# Designing an antibody Fv against a Sphingobium HPt domain-containing protein

The target, an HPt domain-containing protein from an unclassified Sphingobium: MTGVDVRLEQLRLRFLARCQADLVNIRNPSLPMEDLQKIAHRIAGMAGTVGLGTLGDAAFALDQEFRHGKEGHAAQRVLAERFADALEITLERHSPKA

The starting Fv, numbered sequentially along each chain: VH: QVQLQESGPGLVKPSETLSLTCTVSGGSISIRLTDWGWIRQPPGKGLEWIGSINYDGNADYNPSLKSRVTISVDTSKNQFSLKMNSMTAADTAVYYCAREGMLEVEGPLIEVFFAFDYWGQGTLVTVSS VL: QSALTQPPSVSGAPGQRVAISCTGSSANIGPYDDLHWYQQLPRTAPKLLIYGDSNRPSGVPDRFSGSQSGTSASLVITGLQPEDEADYFCQSLDTSLIETVFGTGTKVTVL

The two are predicted to dock like this:
Amino acid sequence: MTGVDVRLEQLRLRFLARCQADLVNIRNPSLPMEDLQKIAHRIAGMAGTVGLGTLGDAAFALDQEFRHGKEGHAAQRVLAERFADALEITLERHSPKA
Amino acid sequence: QVQLQESGPGLVKPSETLSLTCTVSGGSISIRLTDWGWIRQPPGKGLEWIGSINYDGNADYNPSLKSRVTISVDTSKNQFSLKMNSMTAADTAVYYCAREGMLEVEGPLIEVFFAFDYWGQGTLVTVSS
Amino acid sequence: QSALTQPPSVSGAPGQRVAISCTGSSANIGPYDDLHWYQQLPRTAPKLLIYGDSNRPSGVPDRFSGSQSGTSASLVITGLQPEDEADYFCQSLDTSLIETVFGTGTKVTVL
Repeated sequence: MTGVDVRLEQLRLRFLARCQADLVNIRNPSLPMEDLQKIAHRIAGMAGTVGLGTLGDAAFALDQEFRHGKEGHAAQRVLAERFADALEITLERHSPKA
Repeated sequence: QVQLQESGPGLVKPSETLSLTCTVSGGSISIRLTDWGWIRQPPGKGLEWIGSINYDGNADYNPSLKSRVTISVDTSKNQFSLKMNSMTAADTAVYYCAREGMLEVEGPLIEVFFAFDYWGQGTLVTVSS
Repeated sequence: QSALTQPPSVSGAPGQRVAISCTGSSANIGPYDDLHWYQQLPRTAPKLLIYGDSNRPSGVPDRFSGSQSGTSASLVITGLQPEDEADYFCQSLDTSLIETVFGTGTKVTVL
């Protein structure tokens, strides 16, 4: 891997630390939808840069549905579930070794 | 509490290399998710980020300075250092070291951020014959 | 080249409200809520004033507030006091260059 990939590792670790807090927030059933949108928007903006494109795609799809809203609340719920699943899977795959 | 202190020469001749050290006390430099940065400020002007390093030795640099800057870390001495080659009068500035640390906000929403929360007092470096 | 632009100076009388803008691009002010503000009192090192757009560290009075919208951020000081006379800098991460960027700085003068 290049020296650029080494530089990105610290940024990715910081991004994942923020994602740990995001998962706690998303699992709170009282989370307002506007806060879910903010989380999705932030993750969509950075996930690709740090090499987490699958998470980024799920975040982007949810963010776009909130912003352009063509398919309504049922679509938001489906995309929110996919986003939460992607986030959980990403965190499991990148957990620090014991 | 964490304290940072810059040390090194205050006068550097043109074309020579600046060498500064930041000593961290009141806490360890070997902290996950923390970067240790160098920022400079020419007299009467703004702040310019030079670069940062973590305790594993992974460094990031300001692209405009990267060709002449090296940042290193010595965890056994709890220190990190700056070398800047080919100094000119335009490099005359106060040089700060700073910690970019993790900040958590707890409330209805749990949030994590990274900001320069501790700074050294700064050291003036003058480039002059 | 990455830049965060601030007005060079703002002024107000004691008790007044002043606002300091920080204008950037989608690469350095946007959905990634990492915009911070620093206060630099005369002849001192910078000090973290606001982080993550709007959070105050312990000890920072609530007359300081921050916000972000689009590619701009704002620091507002209400109830301006003589001790607020200082330089103020915004700071963010440019996500296209992976670079820490400071704003151009704003001197606040209390009249």

All structures and changes in binding here are predicted, not measured.

## CDR-L3 and the tip of CDR-H3

The first candidate makes two light-chain changes, L:T95I and L:I98L, and is predicted to be a better binder than the start. L:I95 keeps the threonine's contact with target M46, a greasy partner that should suit isoleucine. Where L:I98 touched only target L8, leucine also reaches R7 and L11 and makes a backbone hydrogen bond to R7. Better hydrophobic packing probably outweighs a lost hydrogen bond between heavy-chain H:D35 and target Q10. Both changes carry forward.

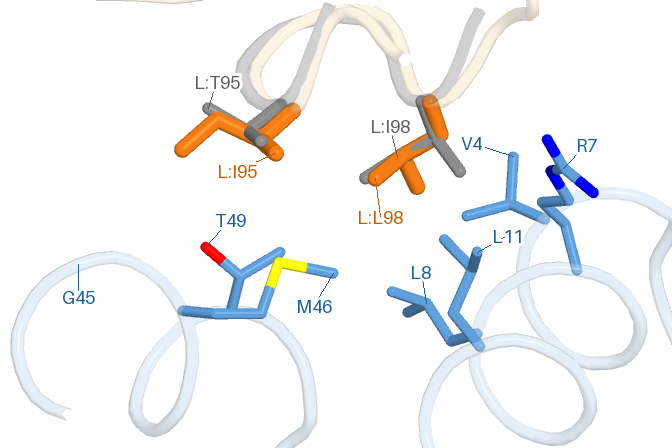
L:T95I and L:I98L near target R7, L8, L11 and M46, with old side chains gray, new ones orange and target residues blue. In every panel, a dashed line is a polar contact in that particular model; the text goes by what most predictions agree on, which may be fewer bonds.

Introduced together, H:I110K, L:D33N and L:L93I severely impair predicted binding. H:I110 lay against A21 and V24, with a backbone hydrogen bond to N25; lysine only grazes A21, although H:L109 picks up a bond to N25. L:N33 gives up the aspartate's salt bridge to R42, while position L:93 still touches L11. The blame can't be divided, and none of the three is kept.

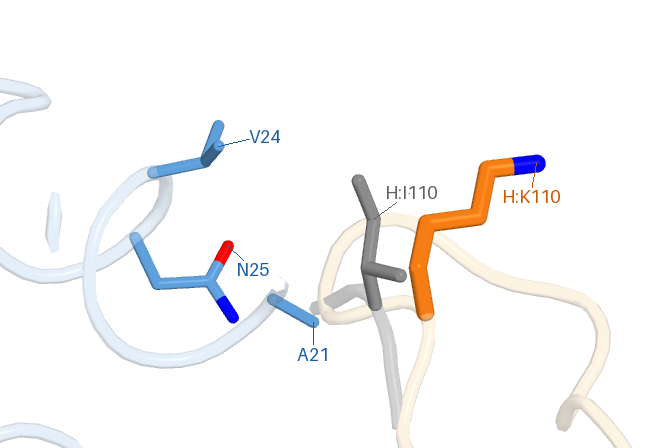
H:I110K beside target A21, V24 and N25.

## The heavy chain around R14 and N25

With H:D35W and H:F114R in place, the Fv is expected to bind far more loosely. H:D35 paired with R14, and H:F114 rested against R14 and R18. The variant has no reliable pose, so its contacts are unknown, but removing an acid and adding a positive charge beside two arginines is a plausible cause.

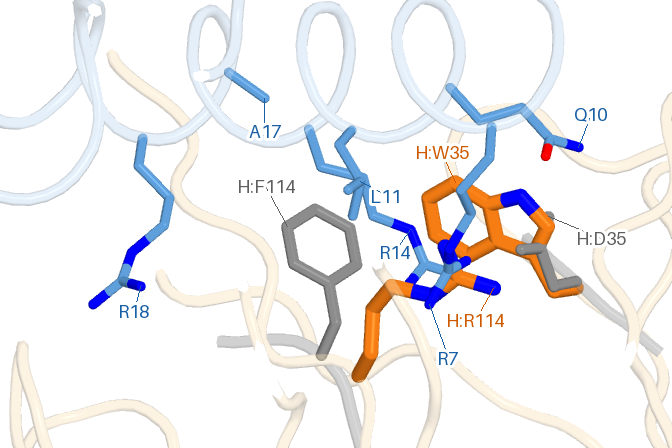
H:D35W and H:F114R laid onto the earlier pose, near target R7, R14 and R18.

Against the best design so far, H:L109K with H:F114G loses heavily on predicted affinity. H:L109 sat against target N25 and D35, and again there is no trustworthy pose. Lysine might have paired with that aspartate, but glycine leaves nothing to cover the arginines as the phenyl ring did.

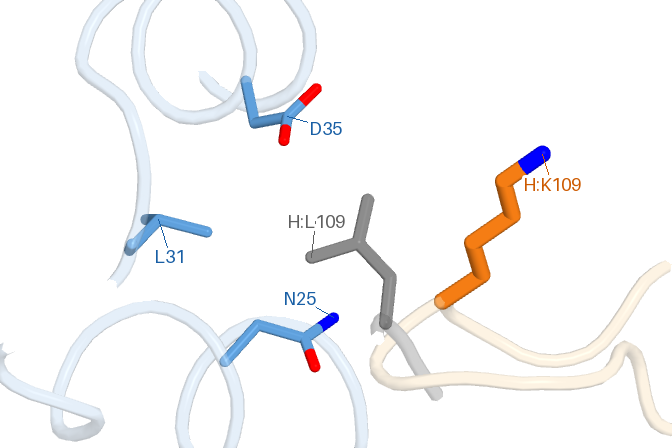
H:L109K laid onto the earlier pose, near target N25, L31 and D35.

## CDR-L1, CDR-H2 and CDR-H3

H:D60N, H:I110K and L:Y32G together are predicted to make a better binder. Locally, all three give something up. H:N60 in CDR-H2 still touches R7 but loses the salt bridge, H:K110 again only brushes A21, and L:G32 drops the tyrosine's packing against R18 and M46.

The gains appear elsewhere: H:E111 forms a salt bridge to K38, and the H:L109 backbone bonds to N25. Perhaps removing a bulky ring lets the loops settle differently. All three carry forward, so H:I110K is tolerable, at least in this company.

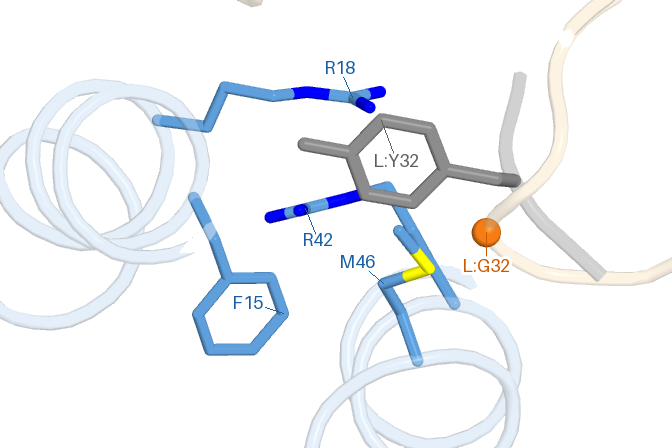
L:Y32G beside target F15, R18, R42 and M46.

## The R7 to R14 helix and its flanks

Adding H:T34Q, H:F114D and L:L98Q badly impairs modelled binding, and no dependable pose emerges. H:T34 only skimmed R14, but H:F114 packed against R14 and R18, and L:L98 against R7 and L8. Making both hydrophobic side chains polar probably costs more than an acid near the arginines can repay.

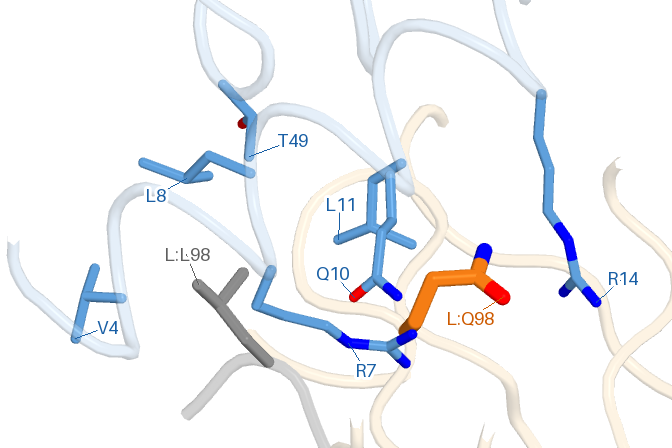
L:L98Q laid onto the earlier pose, near target R7, L8 and L11.

With H:E100D, H:L109I and L:I95V, the Fv is predicted to bind about as before. H:D100 keeps the salt bridge and backbone bond to R14 but packs less. H:I109 holds target D35 and lets go of N25, while L:V95 holds M46 and lets go of T49. The bridge to K38 and the L:L98 bond to R7 also go, but new contacts from H:D35 to R14 and H:K110 to N25 may compensate. The best design so far stays.

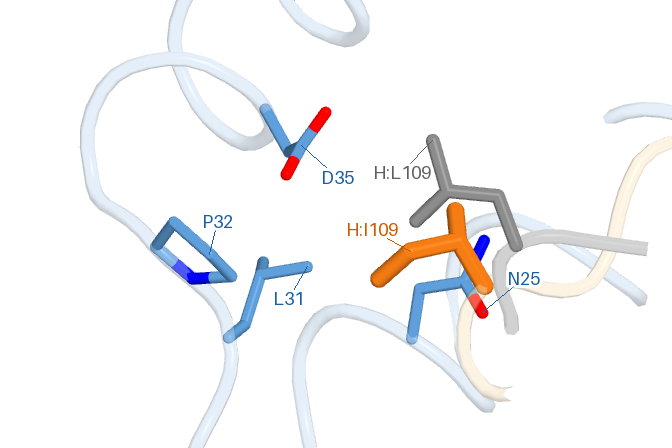
H:L109I beside target N25, L31 and D35.

The H:D35P and H:E100D variant loses by a wide margin on computed affinity. Both original acids held R14, and H:D35 also bridged to R7. Now the pose shifts: H:P35 lies against V6 and Q10, H:D100 pairs with R7, and H:L33 leaves R14 for E9 and Q10. Since H:E100D was just tolerated, I suspect the proline, which removes a charge and constrains the backbone.

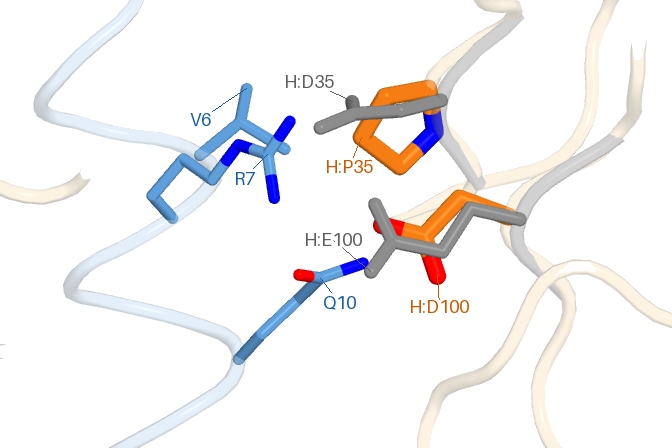
H:D35P and H:E100D near target V6, R7 and Q10, with the old binder laid onto the new pose.

H:E100K, L:P31L and L:D34L are predicted to leave a much poorer binder. Lysine makes no lasting contact where H:E100 gripped R14. L:L34 trades the salt bridge to R18 for packing on R42, and position L:31 moves from H41 to G45. New bridges from H:E111 to R42 and L:D33 to R18 don't rescue it. This arginine-rich surface likely needs the acids that were removed.

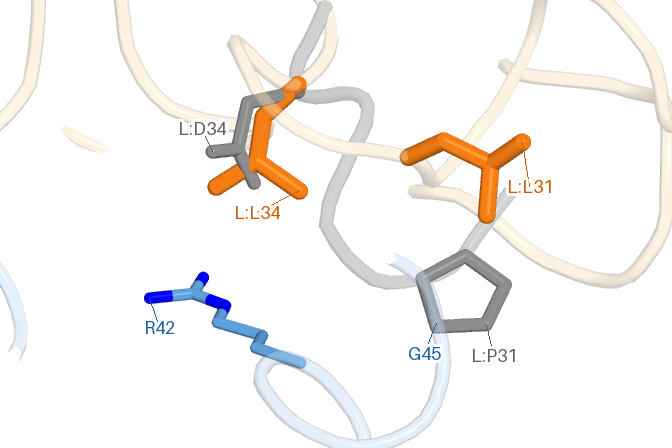
L:P31L and L:D34L near target R42 and G45, with the old binder laid onto the new pose.

Introducing H:D35E, L:D33N and L:E99G improves predicted binding. In CDR-H1, the aspartate bridged to both R7 and R14; the longer glutamate keeps the R7 bridge and packs against R14 instead. Neither light-chain acid had a steady partner by this point, and afterwards L:N33 only brushes M46 while L:G99 has no steady contact. Extra reach or shedding unpaired charges could help, but the contacts don't settle which. All three carry forward.

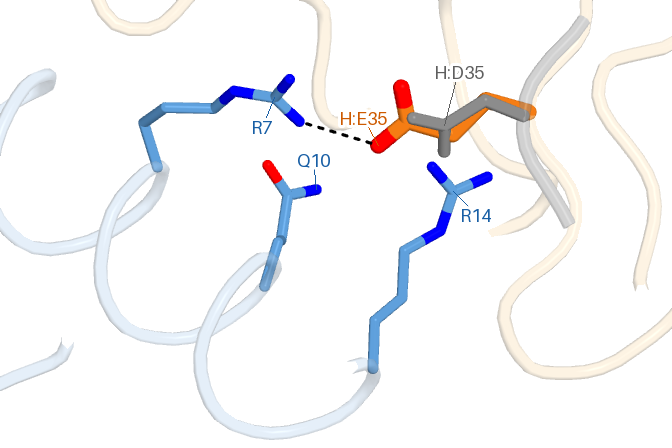
H:D35E beside target R7, Q10 and R14.

## The aromatic end of CDR-H3 and the surrounding loops

Once H:N58D, H:L109N and H:F114N go in, the Fv is expected to bind much more loosely. Position H:58 still touches V6, H:N109 keeps only its packing on N25, and H:N114 still meets R14. However, H:L33 and H:E100 lose their backbone bonds to R14, and H:E35 its packing there. The phenylalanine may help organize that whole cluster.

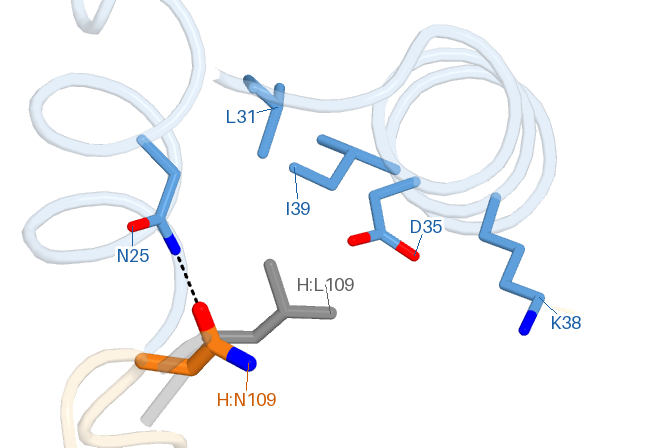
H:L109N beside target N25, D35 and K38.

The candidate with H:N58Q, H:F114E and L:L98D loses badly on predicted affinity and has no credible pose. The original residues covered V6, R14 and the R7/L8/L11 patch, respectively. Although arginines are nearby, acids seem poor substitutes for hydrophobic packing, particularly beside the target's leucines.

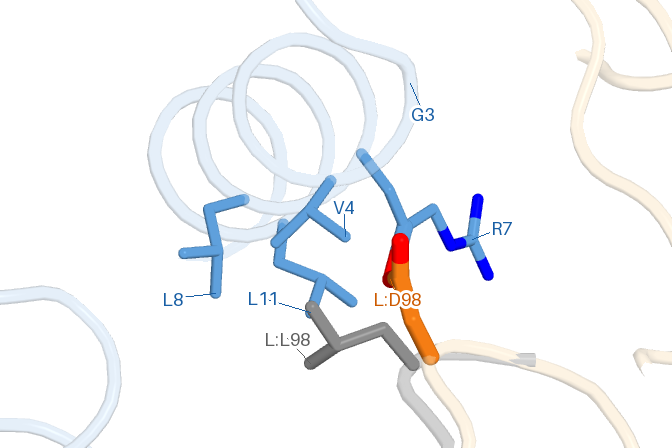
L:L98D laid onto the earlier pose, near target R7, L8 and L11.

H:P108T, H:F114W and L:L98F are predicted to give a poorer binder. H:T108 stays marginal near N25, L:F98 reproduces the leucine's contacts, and H:W114 adds A17 to its R14 contact. Yet H:E100 loses its packing and backbone bond to R14, so the larger ring may crowd that site. The loss is milder than in the other H:F114 variants, which fits a preference for an aromatic residue.

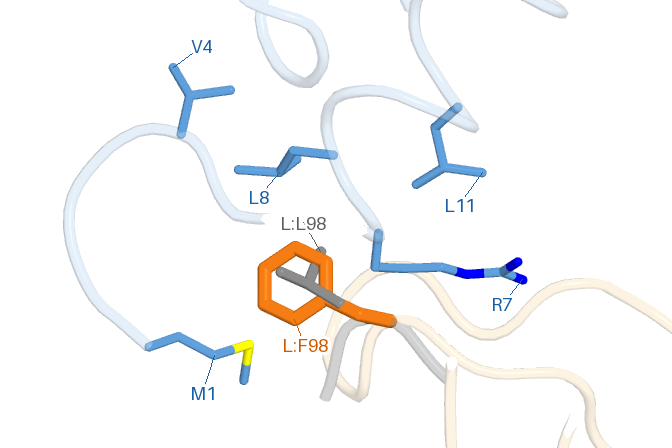
L:L98F beside target V4, R7, L8 and L11.

Together, H:L33Y, H:N54R and H:F113I impair modelled binding. H:Y33 keeps L13 and the backbone bond to R14, but packs against A17 in place of R14. H:R54 sits more closely on Q10 than the asparagine did, while H:I113 nearly loses the ring's contact with R18. Thinner cover over both arginines may explain the loss, despite a new bridge from H:E111 to R18.

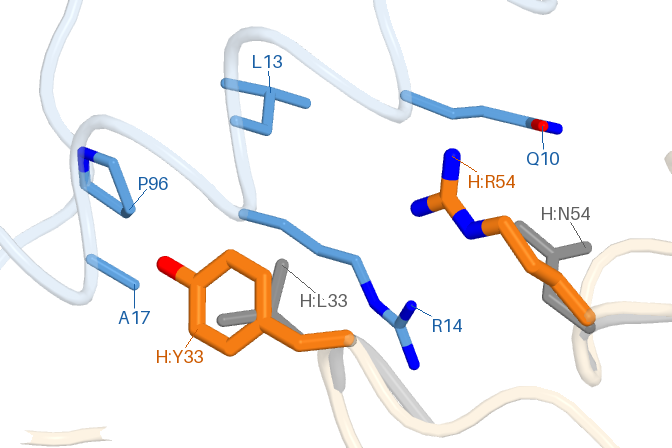
H:L33Y and H:N54R near target Q10, L13, R14 and A17.

With H:N54D and H:E100D, the Fv is predicted to bind about as before. H:D54 turns a glancing contact with Q10 into a hydrogen bond, while H:D100 again keeps its salt bridge and backbone bond to R14 but loses packing. These effects may cancel, and neither change is kept.

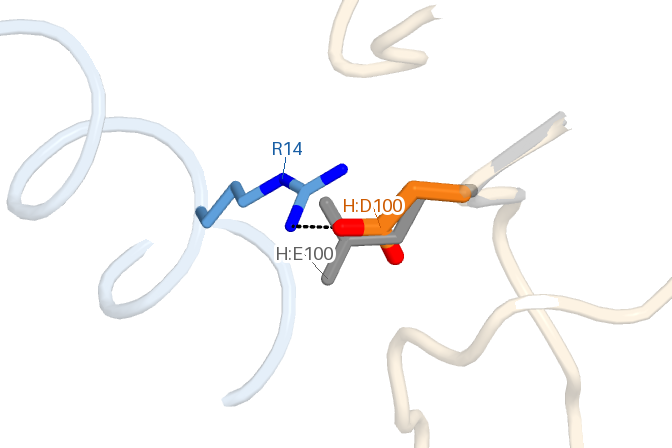
H:E100D beside target R14.

## What this target wants

The best design overall carries H:D35E, H:D60N, H:I110K, L:Y32G, L:D33N, L:T95I, L:I98L and L:E99G. It is predicted to bind far better than the start, with a confidently modelled interface.

Its sequence: VH: QVQLQESGPGLVKPSETLSLTCTVSGGSISIRLTEWGWIRQPPGKGLEWIGSINYDGNANYNPSLKSRVTISVDTSKNQFSLKMNSMTAADTAVYYCAREGMLEVEGPLKEVFFAFDYWGQGTLVTVSS VL: QSALTQPPSVSGAPGQRVAISCTGSSANIGPGNDLHWYQQLPRTAPKLLIYGDSNRPSGVPDRFSGSQSGTSASLVITGLQPEDEADYFCQSLDISLLGTVFGTGTKVTVL

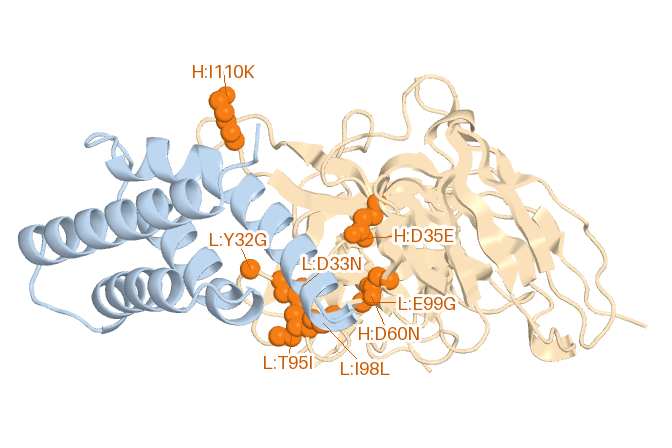
The final complex, with the target pale blue, the binder pale orange and side chains that differ from the start as orange spheres.

Every candidate combines changes, so advice on single positions is inference. The predictions favor meeting the target's arginines with both charge and packing. That means acids at H:35 for R7, H:100 for R14 (glutamate or aspartate) and L:34 for R18, alongside H:L33 and H:F114 over R14 and H:V112 and H:F113 over R18.

Around that core, they favor leucine at L:98 against R7, L8 and L11, and a branched hydrophobic residue at L:95 against M46. L:L93 is best left on L11, since its only replacement came in a much poorer candidate. At the CDR-H3 tip, they favor an aliphatic H:109 near target N25 and D35, with H:E111 reaching K38.

The predictions argue against removing the acids at H:35 and H:100, making L:98 polar, and especially replacing H:F114, since every candidate that does so fares worse. Not every salt bridge needs saving, though: the best design does without those once made by H:D60 and L:D33.